Scientist: The target is a CBS domain protein from Nesterenkonia: MEDFSDPIARPSGGHTTVPPQDSRIMCVMDLMSRVESVVSVTAPLRDAAALVRGMDAAVLVVGLSHQPMGLITEAALSEVAGKHPEQWEKKRCAALVGASPQPLGLEDPIEAVLARYRVSGAQPLLVLDRDEAVGIIYPDPVFSWCLTQPSAVFDALGLGRDPR

The starting minibinder is: MSHAERDRAFRAYKREYERRMRELRRDYERQLRANAGDRAARRAILDDYRRQLSRTTRAFLNEFLRRFLP

Predicted complex (target, then binder):
Amino acid sequence: MEDFSDPIARPSGGHTTVPPQDSRIMCVMDLMSRVESVVSVTAPLRDAAALVRGMDAAVLVVGLSHQPMGLITEAALSEVAGKHPEQWEKKRCAALVGASPQPLGLEDPIEAVLARYRVSGAQPLLVLDRDEAVGIIYPDPVFSWCLTQPSAVFDALGLGRDPR
Amino acid sequence: MSHAERDRAFRAYKREYERRMRELRRDYERQLRANAGDRAARRAILDDYRRQLSRTTRAFLNEFLRRFLP
Repeated sequence: MEDFSDPIARPSGGHTTVPPQDSRIMCVMDLMSRVESVVSVTAPLRDAAALVRGMDAAVLVVGLSHQPMGLITEAALSEVAGKHPEQWEKKRCAALVGASPQPLGLEDPIEAVLARYRVSGAQPLLVLDRDEAVGIIYPDPVFSWCLTQPSAVFDALGLGRDPR
Repeated sequence: MSHAERDRAFRAYKREYERRMRELRRDYERQLRANAGDRAARRAILDDYRRQLSRTTRAFLNEFLRRFLP
């Protein structure tokens, strides 16, 4: 867990330079992670909980034809466990998948991720390519990228940028 | 806020984040040294460090969005 702004020997945390193509838009595919854990929509939530490891981890939920349905996050599991402490583990993953945020595309700019975070807070988001689950974008690498940018890049997002 | 004021605020914000991360790392390393040879304690120390990093990063990111991307 030292790969974003880690202050080991450097005051700026390891990534202080902009990529060589400064005019290139940083996209979701550049920062996303592989999907590591999958559960069926019909599986009990205890199975999803067993696969969620660490803060902000997420597990992909798939339907009966293996189609991506959404993510279950540690935050969502904590919420349902609080509401139904004696029964939550037996509930099916389908009960939580409908609350998943809409997926992102591979070529969506990172600004789209930031716009999502402003509306609903920082959380893992599913990435699709032609209806295939190709990754999950986590808040940590997005924030690390933000910290390497000059403040002027955020002017378009805050003052003159239209996120539509 | 002027561009110059925003630039100063962003640099100060970044320095504070880096300072906090250095504190977490320093505390982690101290705890590891105090528990040399105790594999279970060192695993718990690592897990706690990871949780603190994630919690800190999320808190800073949400504050960043509020302050610099209104």

Colleague: Every structure and outcome here comes from computational prediction, not from an experiment.

Scientist: What happens to binding if we go with D7L in the binder?

Colleague: It is predicted to get weaker. D7, in helix 1, hydrogen-bonds to target S151. Leucine's side chain cannot, which may be why the variant has no reliable pose. We keep D7.

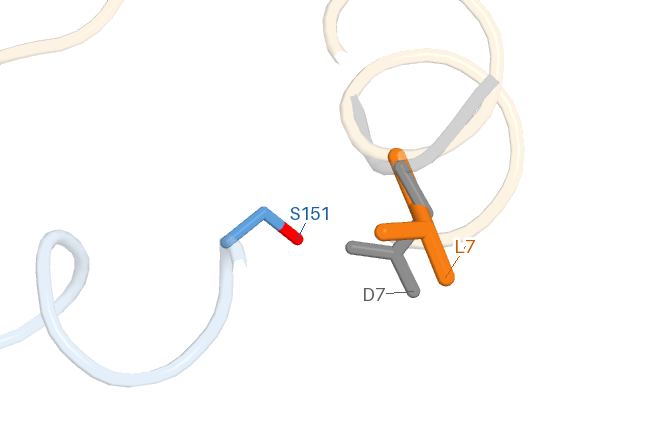
D7L overlaid on the earlier pose near target S151, with the old side chain gray, the new one orange and the target's residues blue. These views use one predicted model apiece and draw its polar contacts as dashes; the text counts only contacts that most of the models share.

Scientist: Relative to the best design so far, would K14Y be expected to raise or lower binding?

Colleague: Neither, most likely. Tyrosine keeps this helix 1 position against target L147 but loses lysine's hydrogen bond to its backbone. The pose shifts, and a new salt bridge from binder R55 to target E74 may help compensate. K14 stays.

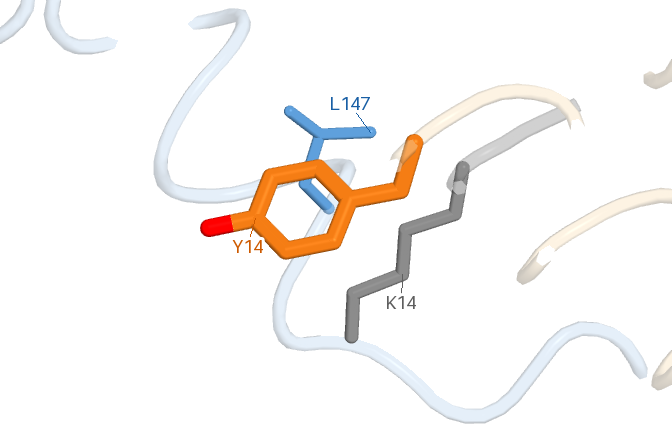
K14Y beside target L147.

Scientist: Is the F60I variant predicted to bind better or worse?

Colleague: Far worse, as modelled. F60, in helix 2, rests against target F143, and with isoleucine no convincing complex emerges. A smaller, branched side chain probably cannot replace the packing between two rings. We keep F60.

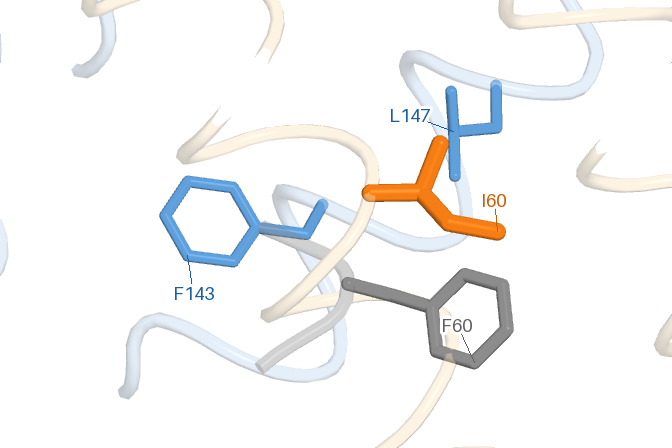
F60I with target F143 and L147.

Scientist: What happens if we go with L61V?

Colleague: Predicted binding weakens. L61, in helix 2, nestles among target Y117, A122, P139 and F143. Valine is also hydrophobic but may be too short to fill that pocket, and the binder's placement becomes uncertain. L61 stays.

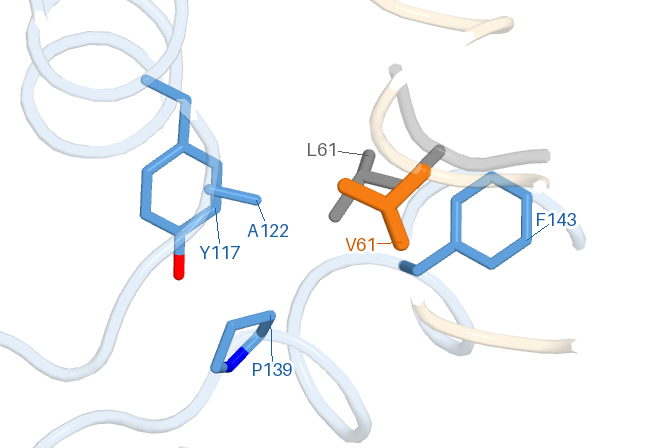
L61V among target Y117, A122, P139 and F143.

Scientist: Would R58K be expected to raise or lower binding?

Colleague: Neither; the prediction is about the same. Lysine preserves both the positive charge at this helix 2 position and the salt bridge to target D56. We stay with the starting design.

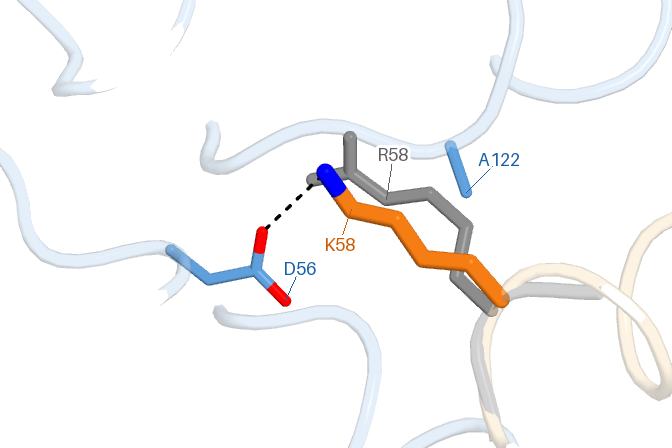
R58K with target D56 and A122.

Scientist: Is the Y13H variant expected to bind better or worse than that design?

Colleague: Far better, in the prediction. Y13, in helix 1, packs against target F143, whereas histidine only grazes it. The binder shifts, bringing its F10, D47 and S54 against target L147, G54 and D56, respectively. The smaller ring may let both helices settle more favorably. This becomes the best design so far.

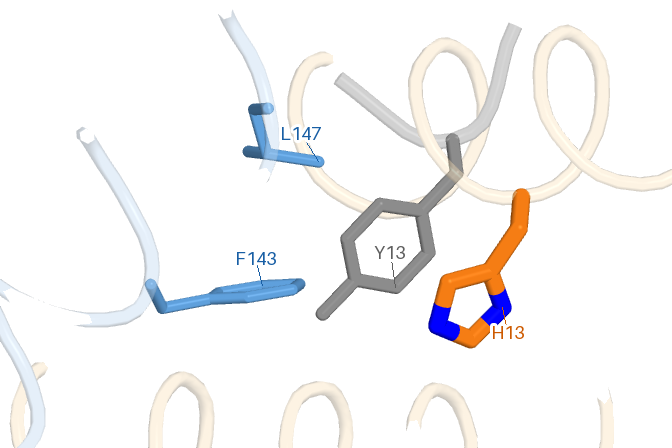
Y13H with target F143 and L147.

Scientist: What happens if the next step adds L69V?

Colleague: Predicted binding is roughly unchanged. In the binder's tail, L69 touches target R118, F154 and L159. Valine keeps the F154 contact and hydrogen-bonds to R118 through its backbone, so leucine's extra reach seems dispensable. We keep L69.

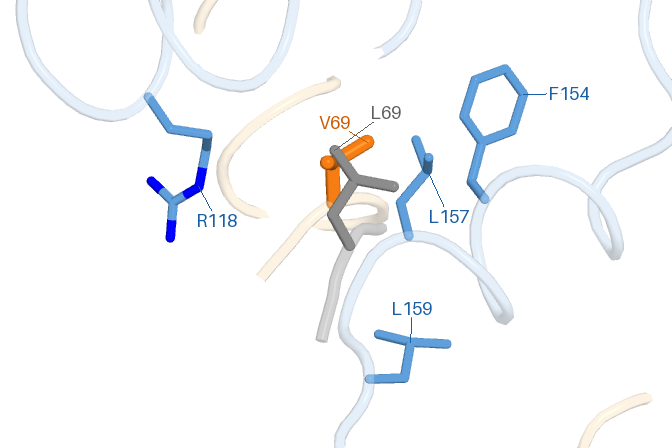
L69V with target R118, F154, L157 and L159.

Scientist: Is L46P predicted to raise or lower binding?

Colleague: Neither, as modelled. L46 touches target P11, while proline meets target F4 in a shifted pose. Proline usually disrupts helices, and the contacts don't explain why helix 2 tolerates it. It isn't carried forward.

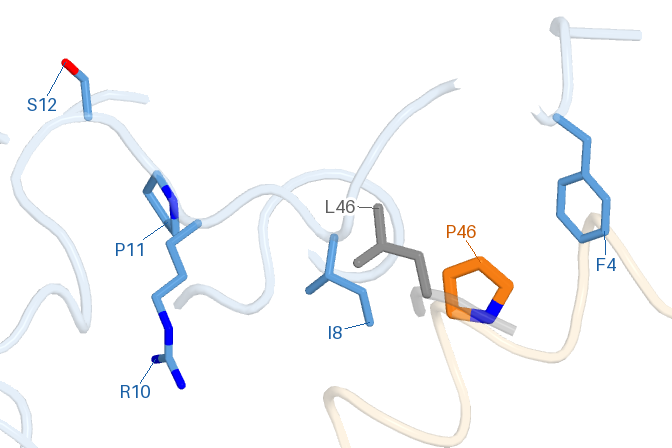
L46P near target F4 and P11.

Scientist: Would the F10E variant be expected to bind better or worse?

Colleague: Much worse, the prediction says. F10, in helix 1, lies against target L147 and S151. Glutamate leaves no dependable pose, plausibly because it puts a charge where a nonpolar ring was packed. F10 stays.

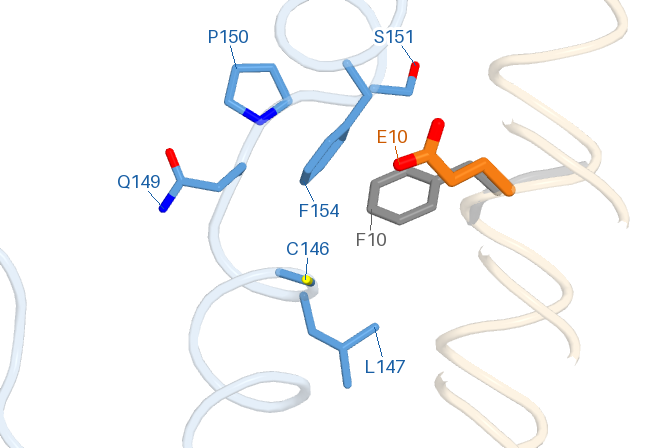
F10E overlaid on the earlier pose, near target L147, S151 and F154.

Scientist: What happens with L61V now that the binder carries H13?

Colleague: Predicted binding gets far weaker. Leucine still fills the pocket of target Y117, A122, P139 and F143, and valine again yields no clear placement. Length appears to matter in both backgrounds, so we keep leucine.

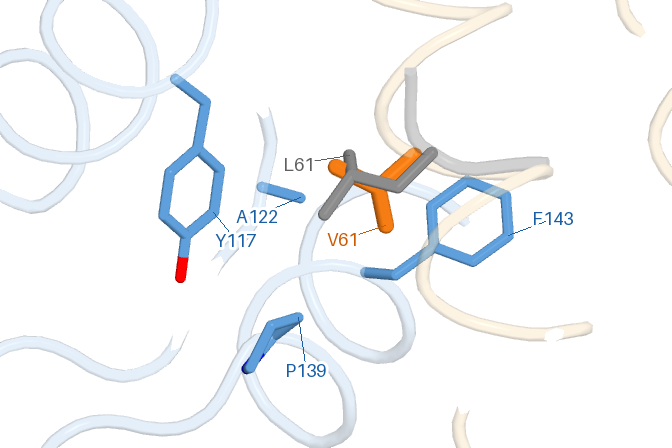
L61V overlaid on the earlier pose, among target Y117, A122, P139 and F143.

Scientist: Would Y49I together with P70M be expected to raise or lower binding?

Colleague: Lower it sharply, by prediction. Y49, in helix 2, has no consistent target contact, while the terminal P70 hydrogen-bonds through its backbone to target R118. The variant has no trustworthy pose, and we cannot tell which substitution is responsible. Both are dropped.

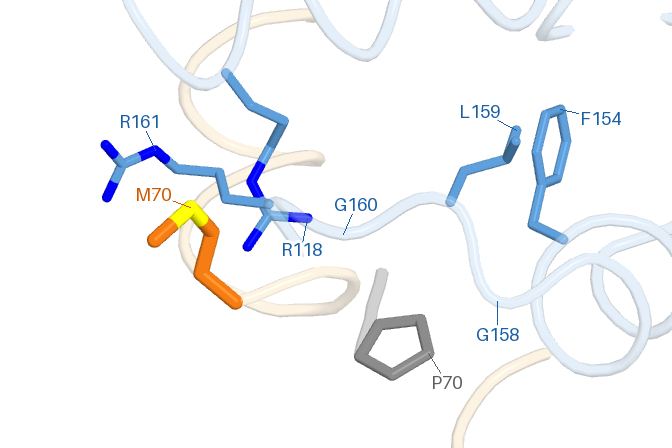
P70M overlaid on the earlier pose, near target R118 and F154.

Scientist: Does F10D with Y28I make predicted binding better or worse?

Colleague: It is computed to be far worse, with no settled pose. In helix 1, Y28 only brushes target I8, A9 and P11, while F10 packs against target L147 and S151. The resemblance to F10E makes aspartate suspect, though this step doesn't isolate it. Neither is kept.

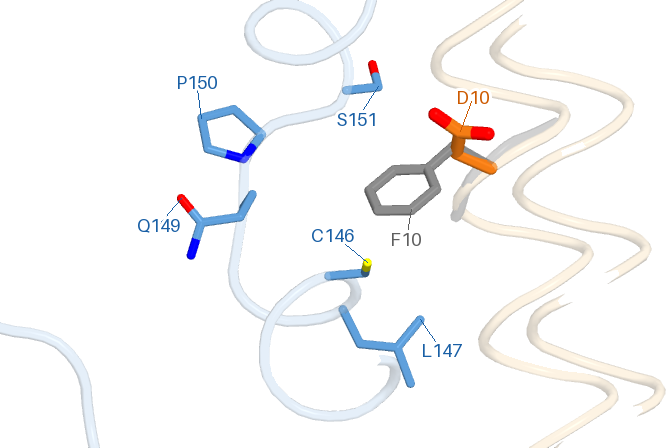
F10D overlaid on the earlier pose, near target L147 and S151.

Scientist: What happens if we pair L61V with P70W?

Colleague: Expected binding falls steeply. Binder L61 fills its pocket and P70 bonds to target R118, but the variant cannot be placed reliably. L61V alone does similar damage, so we learn little about tryptophan and keep neither.

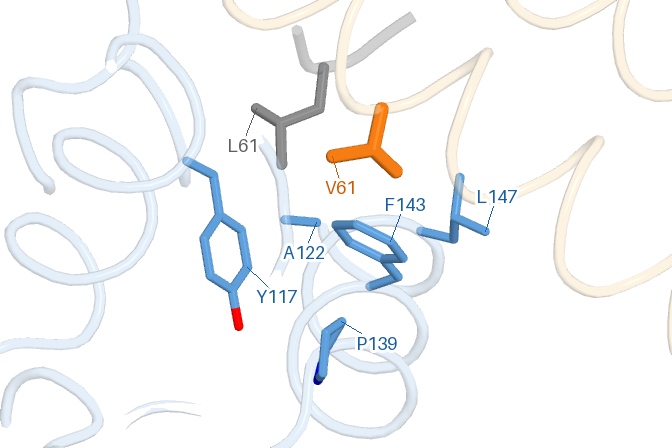
L61V with target Y117, A122, P139 and F143.

Scientist: Would R58A be expected to raise or lower binding?

Colleague: Raise it, by prediction. The salt bridge to target D56 goes, and alanine hardly reaches target A122. The pose shifts: binder R6 and F10 meet target F154 and P150, and binder R50 hydrogen-bonds to the backbone of target R53. Helix 1 loses polar links to target D155 and S151. Perhaps a short side chain permits a better overall fit. This is now the best design so far.

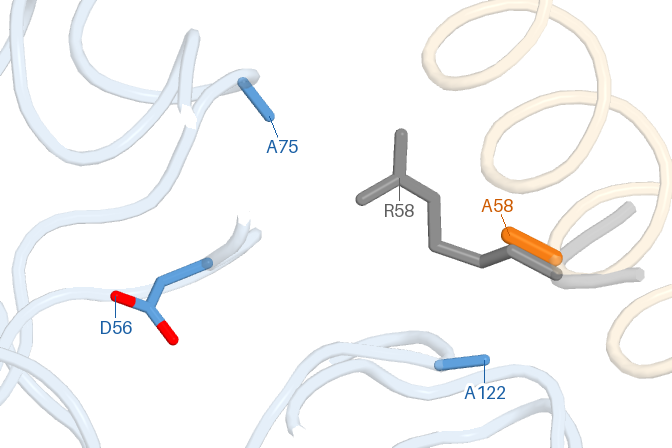
R58A with target D56, A75 and A122.

Scientist: Is a variant with S54R and L69A expected to bind better or worse than that?

Colleague: Better, in the prediction. In helix 2, S54 has no steady contact by now, whereas arginine reaches target A57 and hydrogen-bonds to the backbone of target G54. A69 trades packing against target F154 and L157 for a backbone hydrogen bond to target R118. Binder R6 also regains its salt bridge to target D155. Both substitutions go forward, with neither credited alone.

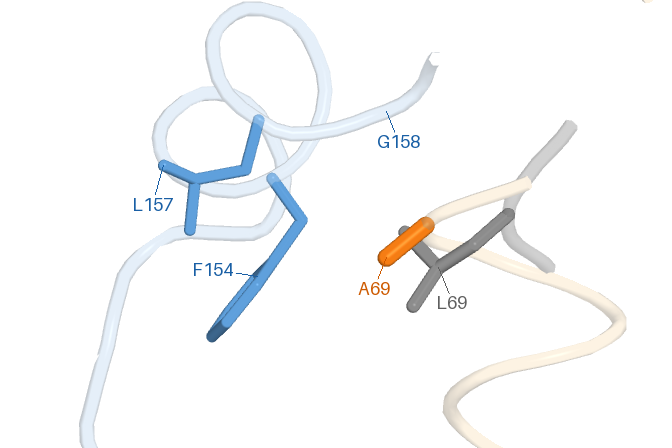
L69A with target F154, L157 and G158.

Scientist: What happens if we go with N62Y and A69Y?

Colleague: Modelled binding gets much weaker. N62, in helix 2, hydrogen-bonds to the backbone of target A122, and A69's backbone bonds to target R118. With two tyrosines, no credible pose remains. Either ring might crowd the interface, and neither is kept.

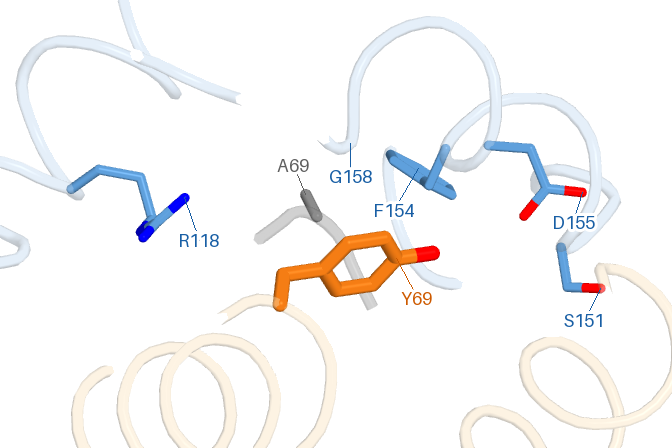
A69Y overlaid on the earlier pose, near target R118 and F154.

Scientist: Is A69V predicted to raise or lower binding?

Colleague: Neither; it is expected to stay level. Valine exchanges the backbone bond to target R118 for packing against target F154 and L159, apparently an even trade. A69 stays.

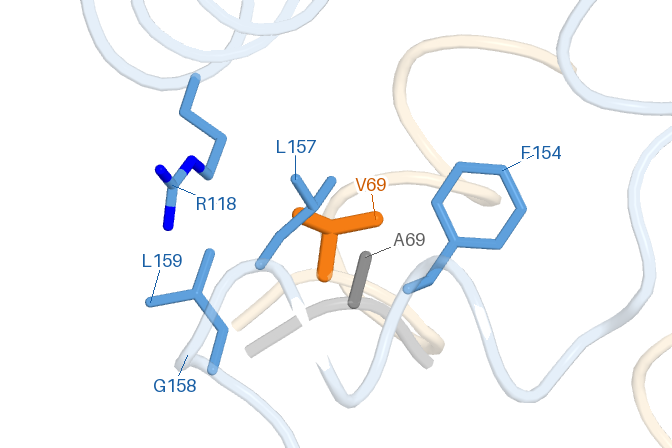
A69V with target R118, F154 and L159.

Scientist: Would the H13Y variant be expected to bind better or worse than the best design so far?

Colleague: Worse, in the prediction. Tyrosine restores fuller packing against target F143, but binder R6 loses its salt bridge to target D155, and binder F10 moves from target S151 and F154 to P150. A closer local contact seems to cost a better fit along helix 1. We keep H13.

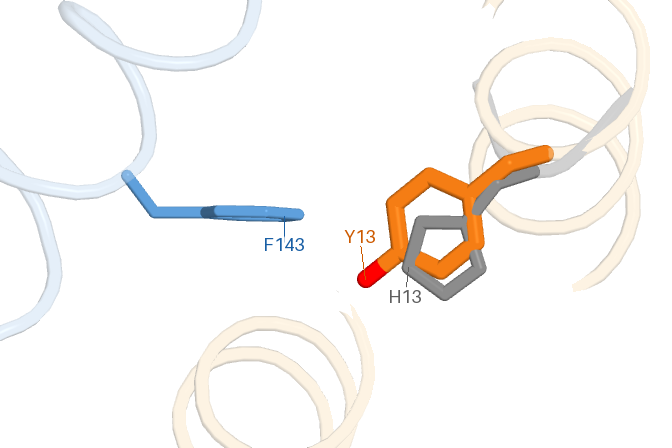
H13Y beside target F143, with the old binder overlaid on the new pose.

Scientist: What happens with R50L?

Colleague: Predicted binding drops a long way. R50, in helix 2, lies against target G54 and M55, and leucine gives no well-defined complex. Arginine's reach or polarity may suit that loop, though the contacts don't say which. R50 stays.

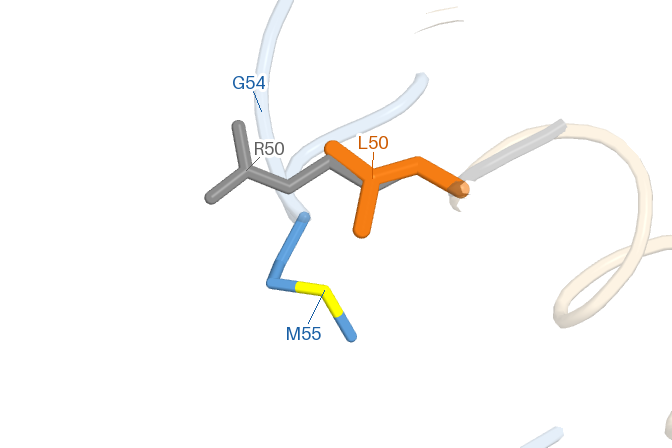
R50L overlaid on the earlier pose, beside target G54 and M55.

Scientist: Which design comes out best overall?

Colleague: The one carrying Y13H, S54R, R58A and L69A, predicted to bind far better than the start: MSHAERDRAFRAHKREYERRMRELRRDYERQLRANAGDRAARRAILDDYRRQLRRTTAAFLNEFLRRFAP

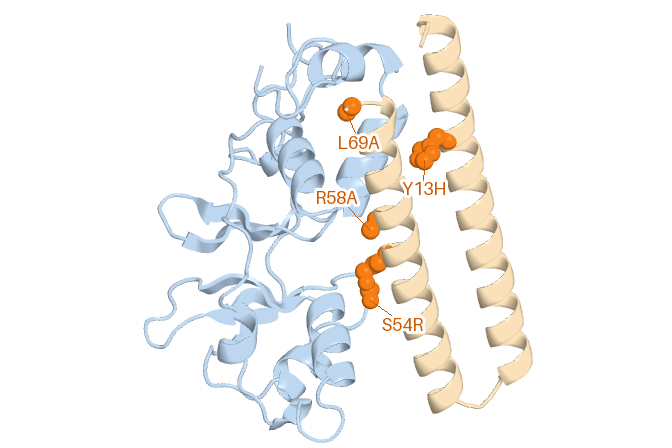
The final complex, with the target pale blue, the binder pale orange and side chains that differ from the start as orange spheres.

Scientist: So what does this target want from a binder?

Colleague: The predictions favor a hydrophobic core around target F143, L147 and F154. On the binder, that means phenylalanine at 10 and 60, and leucine at 61 reaching the pocket by target Y117. Binder Y17, T57, F64 and L65 also pack in this region, though no step tests them.

Around that core, they favor polar partners: binder D7 for target S151, and binder R50 for the loop at target G54. Binder R54 reaches the same loop, but its benefit is seen only together with L69A. Smaller can be better, with histidine preferred to tyrosine at binder position 13 and alanine to arginine at 58, while 69 tolerates alanine, valine or leucine.

They argue against an acidic residue at 10, isoleucine at 60, valine at 61, and leucine in place of the charged residues at 7 and 50.